The binder covers a largely helical surface of the flagellar protein FlgN from Planococcaceae, where exposed leucines lie among charged and polar side chains. The binder is an 84-residue minibinder that meets this surface mainly with its first and third helices. The structures here are computed rather than measured, so read every effect on binding as a prediction.

Target sequence: MSEQGTTMLHYMSELLDVAQKKQQAIVNREVTELDLLNKQEITLLKQLSQFERQSLTEVSEDVGSELVRYQLALREQLKVNEELLRDALQFTQHMLSQLTEQNDSPGYQPRQAQVQSRPMAFDHKA

Starting binder: MSKKRKKYAKKVRKLAKKLIDYGLSDGGPLPDEIIDERIEVMDDLREDPEENKDLADFLKDVYLLVKALATTYGKRELLRRFRR

The two are predicted to dock like this:
Amino acid sequence: MSEQGTTMLHYMSELLDVAQKKQQAIVNREVTELDLLNKQEITLLKQLSQFERQSLTEVSEDVGSELVRYQLALREQLKVNEELLRDALQFTQHMLSQLTEQNDSPGYQPRQAQVQSRPMAFDHKA
Amino acid sequence: MSKKRKKYAKKVRKLAKKLIDYGLSDGGPLPDEIIDERIEVMDDLREDPEENKDLADFLKDVYLLVKALATTYGKRELLRRFRR
């Protein structure tokens, strides 16, 4: 009985953990890590989709209550992540409009760049 | 400096604007047209890979941010259905 419920709770817990890690990746501008975490989320959602509505009606009331708790926590985390992603895009939009007014290049630097000037150079010979 | 660099930058700027506008519109998954345009622009940037590295990195970052936002919206709708 509760083996399916326990598996559902496990996937929900992992999904919340991944969503929390996505928040950190967005805040830290770790875009490649964000993409990896997105793929993990998709995999977990596919696993959860195997538990159709019929399975949900067969879980105990205790398991159902825990699933609702996780679902609500996850919804709030996804809302936070969405807002952070929108802020990041709006910042990029602002940078892009300033580029149009000031020079021919975006001048984009990774968040960890220490030196912003680059010489005109061949590959590794420069 | 070069005319080619200006052309590359203009293509990247136009596509980045499309991506950001789409991401902020809550439109869902990226349309195939935009995905194809990204591929074409990235291919153009590979003509001068060292000189265009910054443009390629910028476009990649914008694309991944927009993709993540589009995926988050879809995941929220899936969770709504899951809850019944």

Each swap changes a binder residue, and each variant is built on and compared with the best design so far.

Q: Would D26N/R83Q be a step backward for this binder?

A: No, the prediction is more like standing still. Binder D26, in a loop, sits near target E82, and binder R83, on the third helix, lies against target Q71 and near R75. Both face a like charge, which the neutral amides remove. N26 makes no lasting contact, while Q83 hydrogen-bonds to target Q71. These repulsions may cost little to begin with, and neither swap is kept.

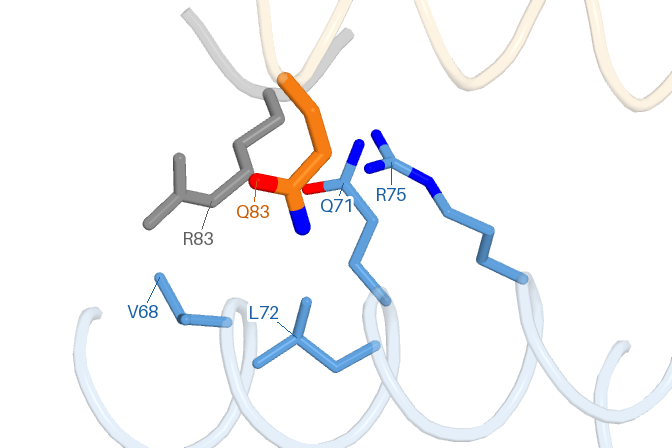
R83Q with target V68, Q71, L72 and R75; in the close-ups, the old side chain is gray, the new one orange and the target's residues blue. These views use one predicted model apiece and draw its polar contacts as dashes; the text follows the consensus of the predictions, so the two can differ.

Q: Would F58W leave the binder holding the target any differently?

A: Yes, more weakly, the model predicts. F58, on the third helix, rests against target T92, L96 and Y108. Tryptophan keeps T92 and L96 but trades Y108 for L99. Binder A9 reaches target T100, while binder I20 loses T92. The larger ring may crowd a patch that phenylalanine already fits, so F58 stays.

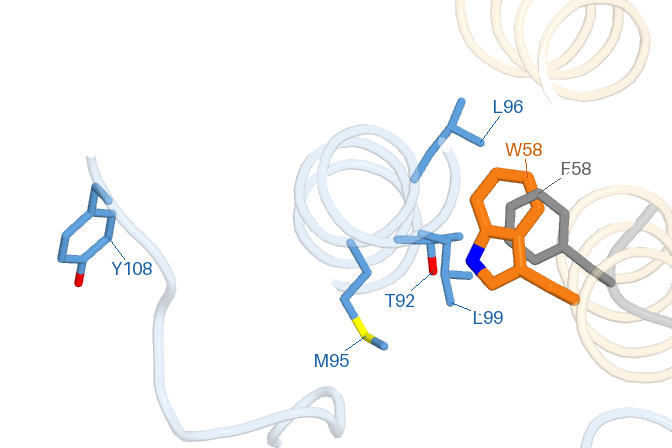
F58W with target T92, M95, L96, L99 and Y108.

Q: How does L79R look for binding?

A: Poor; predicted binding deteriorates. L79, on the third helix, nestles against target L74 and L78, and a backbone hydrogen bond links it to target Q71. Arginine holds none of these contacts. The binder shifts, with its L69 leaving target R86 and its T72 leaving E82. A charged side chain probably suits this leucine-lined spot badly, and the swap is dropped.

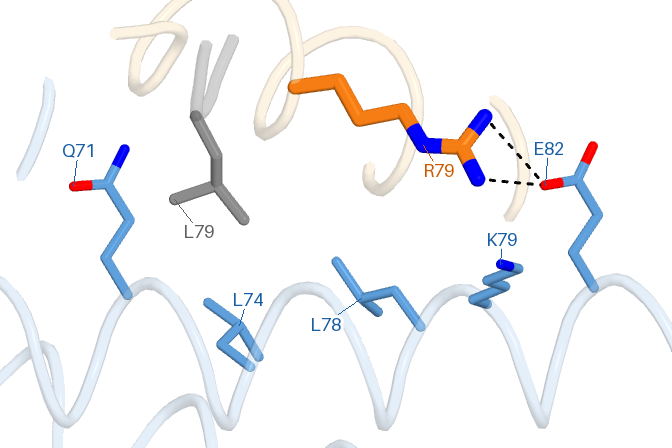
L79R with target Q71, L74, L78, K79 and E82.

Q: With R83D, would the binder hold the target more firmly?

A: No, about as firmly as before in the model. Reversing the charge turns the repulsion from target R75 into a salt bridge and adds a hydrogen bond to target Q71. Such pairings may do little more than replace those the side chains make with water. The starting binder remains the best design so far.

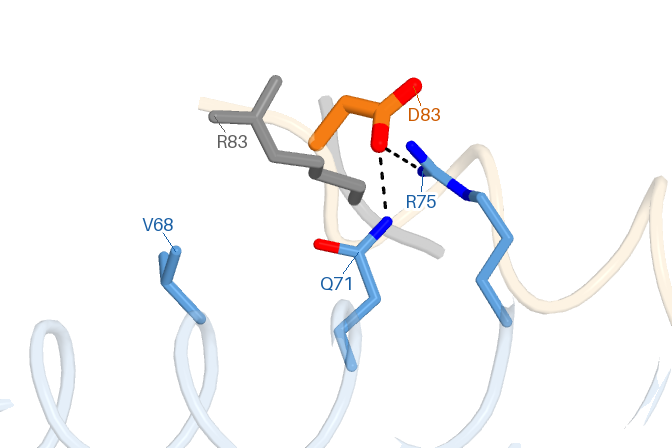
R83D with target V68, Q71 and R75.

Q: Would G23A/R83F set this binder back?

A: No, it is a predicted step forward. On the first helix, G23 only grazes target R86 and L89, and alanine still just brushes L89. F83 keeps the contact with target Q71, removes the charge beside R75 and reaches the nonpolar M12 and L67. Binder L79 gains target L45 and binder F82 gains F51, though L79's hydrogen bond and binder L65's contact with A88 are lost.

The ring may bury more greasy surface, and alanine may steady its helix, but the credit cannot be divided. Both swaps are carried forward.

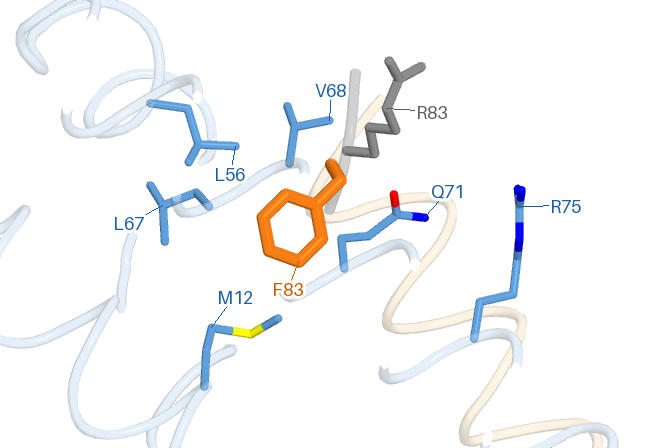
R83F with target M12, L56, L67, V68, Q71 and R75.

Q: Would L79V make any difference to binding?

A: Essentially none is predicted. Leucine now touches target L45 and L74, whereas valine touches L74, R75 and L78. Binder R76 gains target L78, while binder F82 and F83 lose F51 and M12, respectively. Set beside the arginine variant, this suggests that nonpolar character matters more here than exact shape. L79 stays.

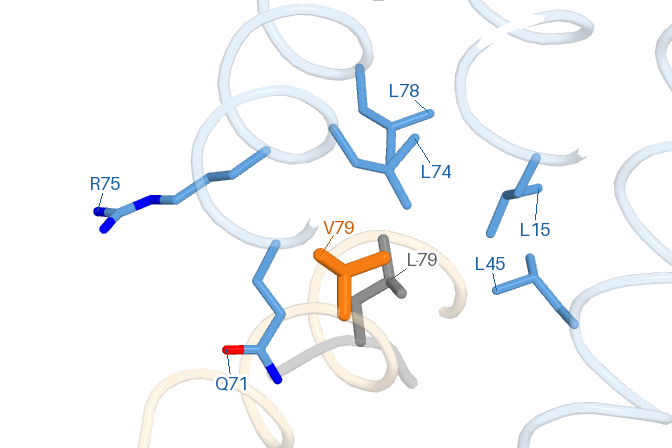
L79V with target L15, L45, Q71, L74, R75 and L78.

Q: How does D61E/K67I look for binding?

A: Unremarkable, with computed binding unchanged. Both positions lie on the third helix. Glutamate keeps the aspartate's contact with target V31 and adds a salt bridge to target R29. Isoleucine gives up the lysine's salt bridge to target D35 and only skims N38. A gain and a loss may be cancelling, and the pair is set aside.

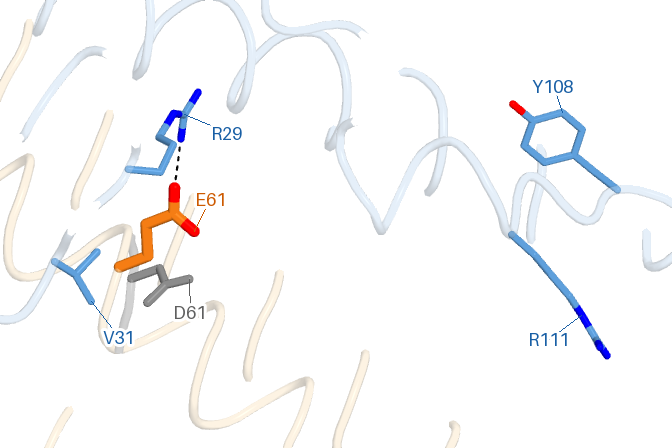
D61E with target R29, V31, Y108 and R111.

Q: With D61E alone, would the binder hold on more firmly?

A: Yes, more firmly, by prediction. Glutamate is one carbon longer than aspartate, which probably lets it reach target R29 while still lying against V31. Binder L79 also trades target L45 for Q71. The comparison suggests that K67I cancels this benefit in the previous variant, perhaps by breaking the bridge to target D35. D61E joins the best design so far.

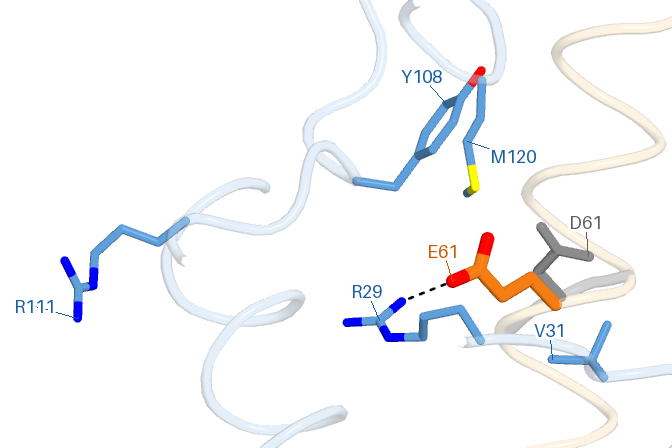
D61E with target R29, V31, Y108, R111 and M120.

Q: Would T72S/F83R be a step backward?

A: No, the modelled binding stays about level. T72, on the third helix, leans on target E82, which the smaller serine hardly reaches, although binder L69 picks up that contact. Arginine at 83 loses target M12, L67 and Q71 and again sits near the positive R75. The contacts do not explain why this costs so little, and it cautions against crediting F83 alone for the earlier gain. Neither swap is kept.

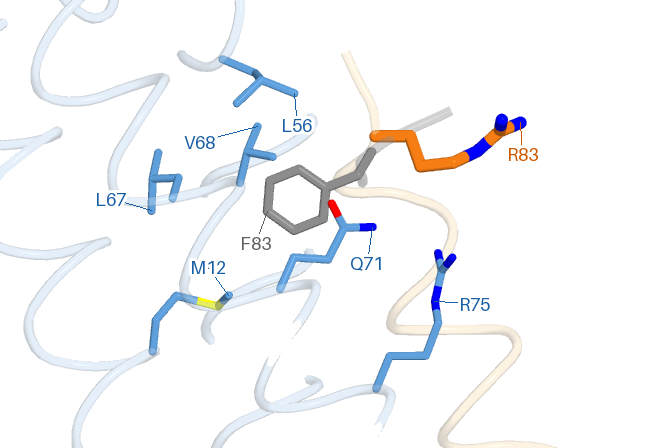
F83R with target M12, L56, L67, V68, Q71 and R75.

Q: Would L69F leave the binder gripping any differently?

A: No, essentially no differently in the prediction. L69, in the middle of the third helix, touches target L85, R86 and L89. Phenylalanine keeps these and adds E82, but binder L24 loses target R86, L65 loses L89 and L79 loses Q71. The extra bulk seems to redistribute the packing without improving it, so leucine stays.

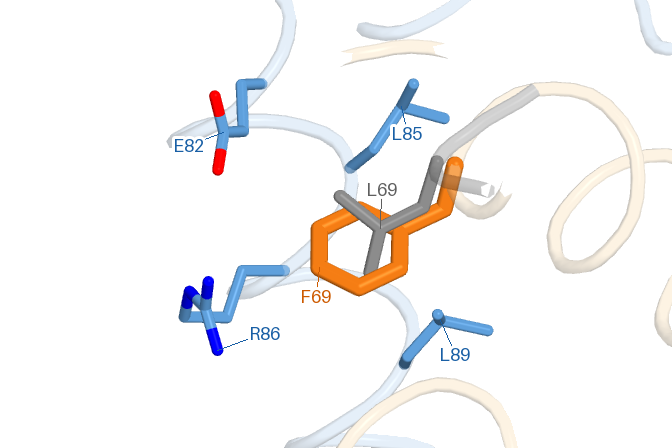
L69F with target E82, L85, R86 and L89.

Q: How does R5Y look for binding?

A: Unremarkable; predicted binding holds steady. Position 5 is early in the first helix, and neither side chain keeps a contact with the target, which probably explains the result. Far away, binder R84 comes near the like-charged target R53. The swap is not kept.

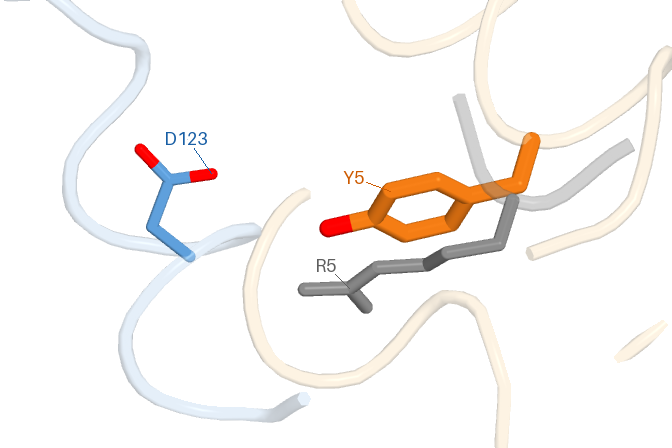
R5Y with target D123.

Q: Would V62I/A68E give the binder a firmer hold?

A: No, a looser one is predicted. Both sit on the third helix. V62 hardly reaches target L89 and T92, and isoleucine settles against T92. A68 fits against target L34 and L85. Glutamate keeps L85, forms a salt bridge with target K22 and hydrogen-bonds to N38, but it loses L34 and approaches the negative E41.

Binder F58 also loses target L96, L65 loses V31, and K67 loses its bridge to D35. A large charged group may be awkward where alanine fits closely, though either swap could be responsible. Both are dropped.

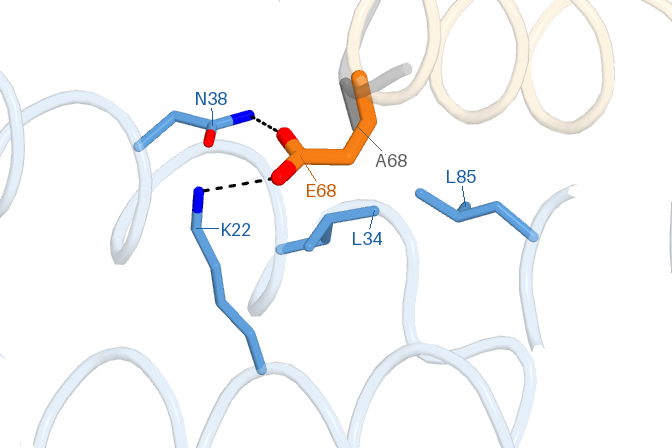
A68E with target K22, L34, N38 and L85.

Q: Would E61L be a step backward?

A: Yes, predicted binding worsens. Leucine still touches target R29 and V31 but cannot form the salt bridge. The binder moves, gaining some contacts elsewhere while its L65, K67 and A68 let go of target V31, D35 and L34, respectively. Together with D61E, this suggests that the position needs both negative charge and reach. E61 stays.

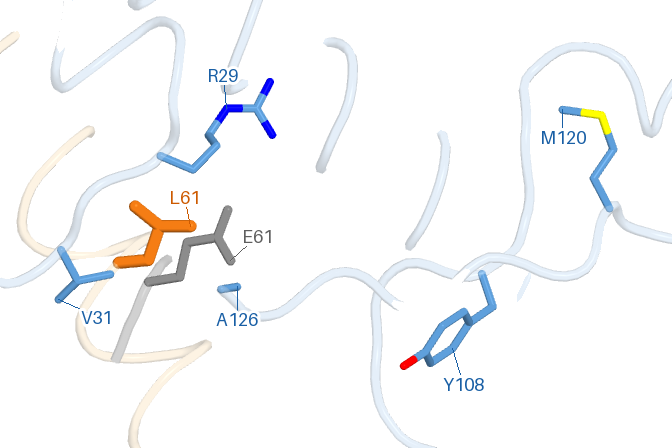
E61L with target R29, V31, Y108, M120 and A126.

Q: Would K3P change how the binder holds the target?

A: Not appreciably, according to the model. Neither lysine nor proline has a lasting target contact here. Proline disrupts the middle of a helix but is often tolerated in the first turn, where this one sits. Binder L79 loses target Q71 and binder R84 nears R53, to little apparent effect. K3 is retained.

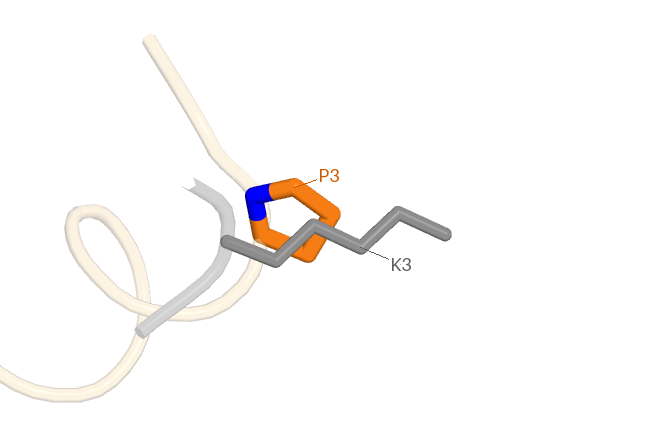
K3P, with no target residue close enough to be drawn.

Q: How does K75A look for binding?

A: Promising: predicted binding improves. K75, on the third helix, looks well connected, with a salt bridge to target E41, a hydrogen bond to N38, and packing against E41, I42 and L45. However, it also lies near the positive target K22.

Alanine touches just target L45 and L78. Target K22 now hydrogen-bonds to binder T72 and the backbone of binder A68. Binder L69 trades target L89 for E82, and L65 loses V31. Removing the long, charged side chain probably relieves repulsion and lets K22 settle against the helix. K75A is carried forward.

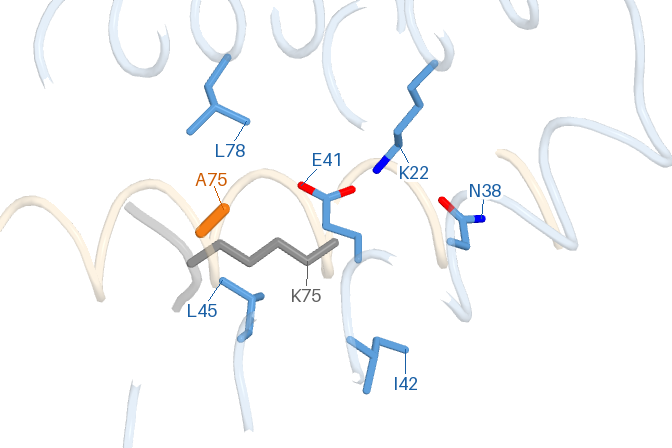
K75A with target K22, N38, E41, I42, L45 and L78.

Q: Added to this design, would R5Y make the hold firmer?

A: No, the predicted hold is about the same. As before, neither arginine nor tyrosine engages the target steadily from this end of the first helix, so R5 stays.

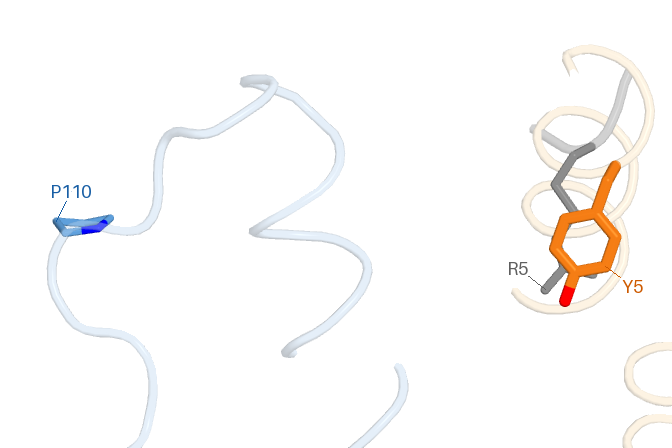
R5Y with target P110.

The best design overall carries G23A/D61E/K75A/R83F. Its predicted binding is far better than the starting binder's, and its interface is modelled with confidence.

Final binder: MSKKRKKYAKKVRKLAKKLIDYALSDGGPLPDEIIDERIEVMDDLREDPEENKDLADFLKEVYLLVKALATTYGARELLRRFFR

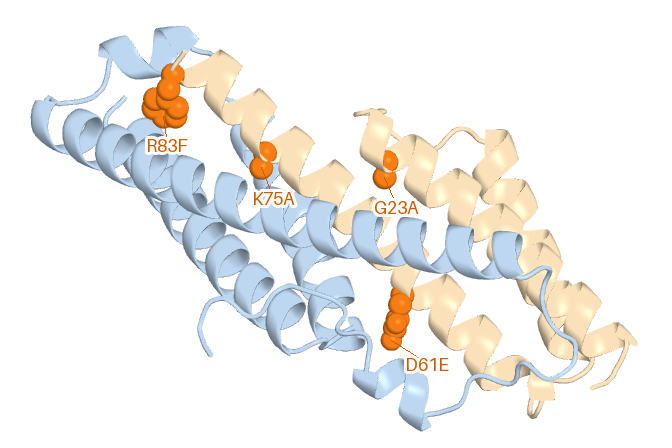
The final complex, with the target pale blue, the binder pale orange and the side chains that differ from the start as orange spheres.

What the predictions favor against this target is a long nonpolar helical face with a few well-placed charges. Binder I20, L24, F58, L65, V66 and L69 cover the target stretch from L85 to L96. Binder L78, L79, F82 and F83 cover the patch around target M12, L45, L56, L67 and L74. Position 79 favors a nonpolar side chain, either leucine or valine, and 58 favors phenylalanine over tryptophan. F83 is supported only in company with A23.

In the middle of the third helix, the models favor alanine at 75 and retain it at 68, apparently leaving room for target K22 to form hydrogen bonds. They favor glutamate at 61, near target R29, and lysine at 67, near D35, although neither salt bridge persists in the final model.

The predictions argue against arginine at 79, lysine at 75, leucine at 61 and the V62I/A68E pair. They show no gain from the swaps at 3 and 5, or from simply correcting the charge at 83. A salt bridge here is best judged together with the packing and charges around it.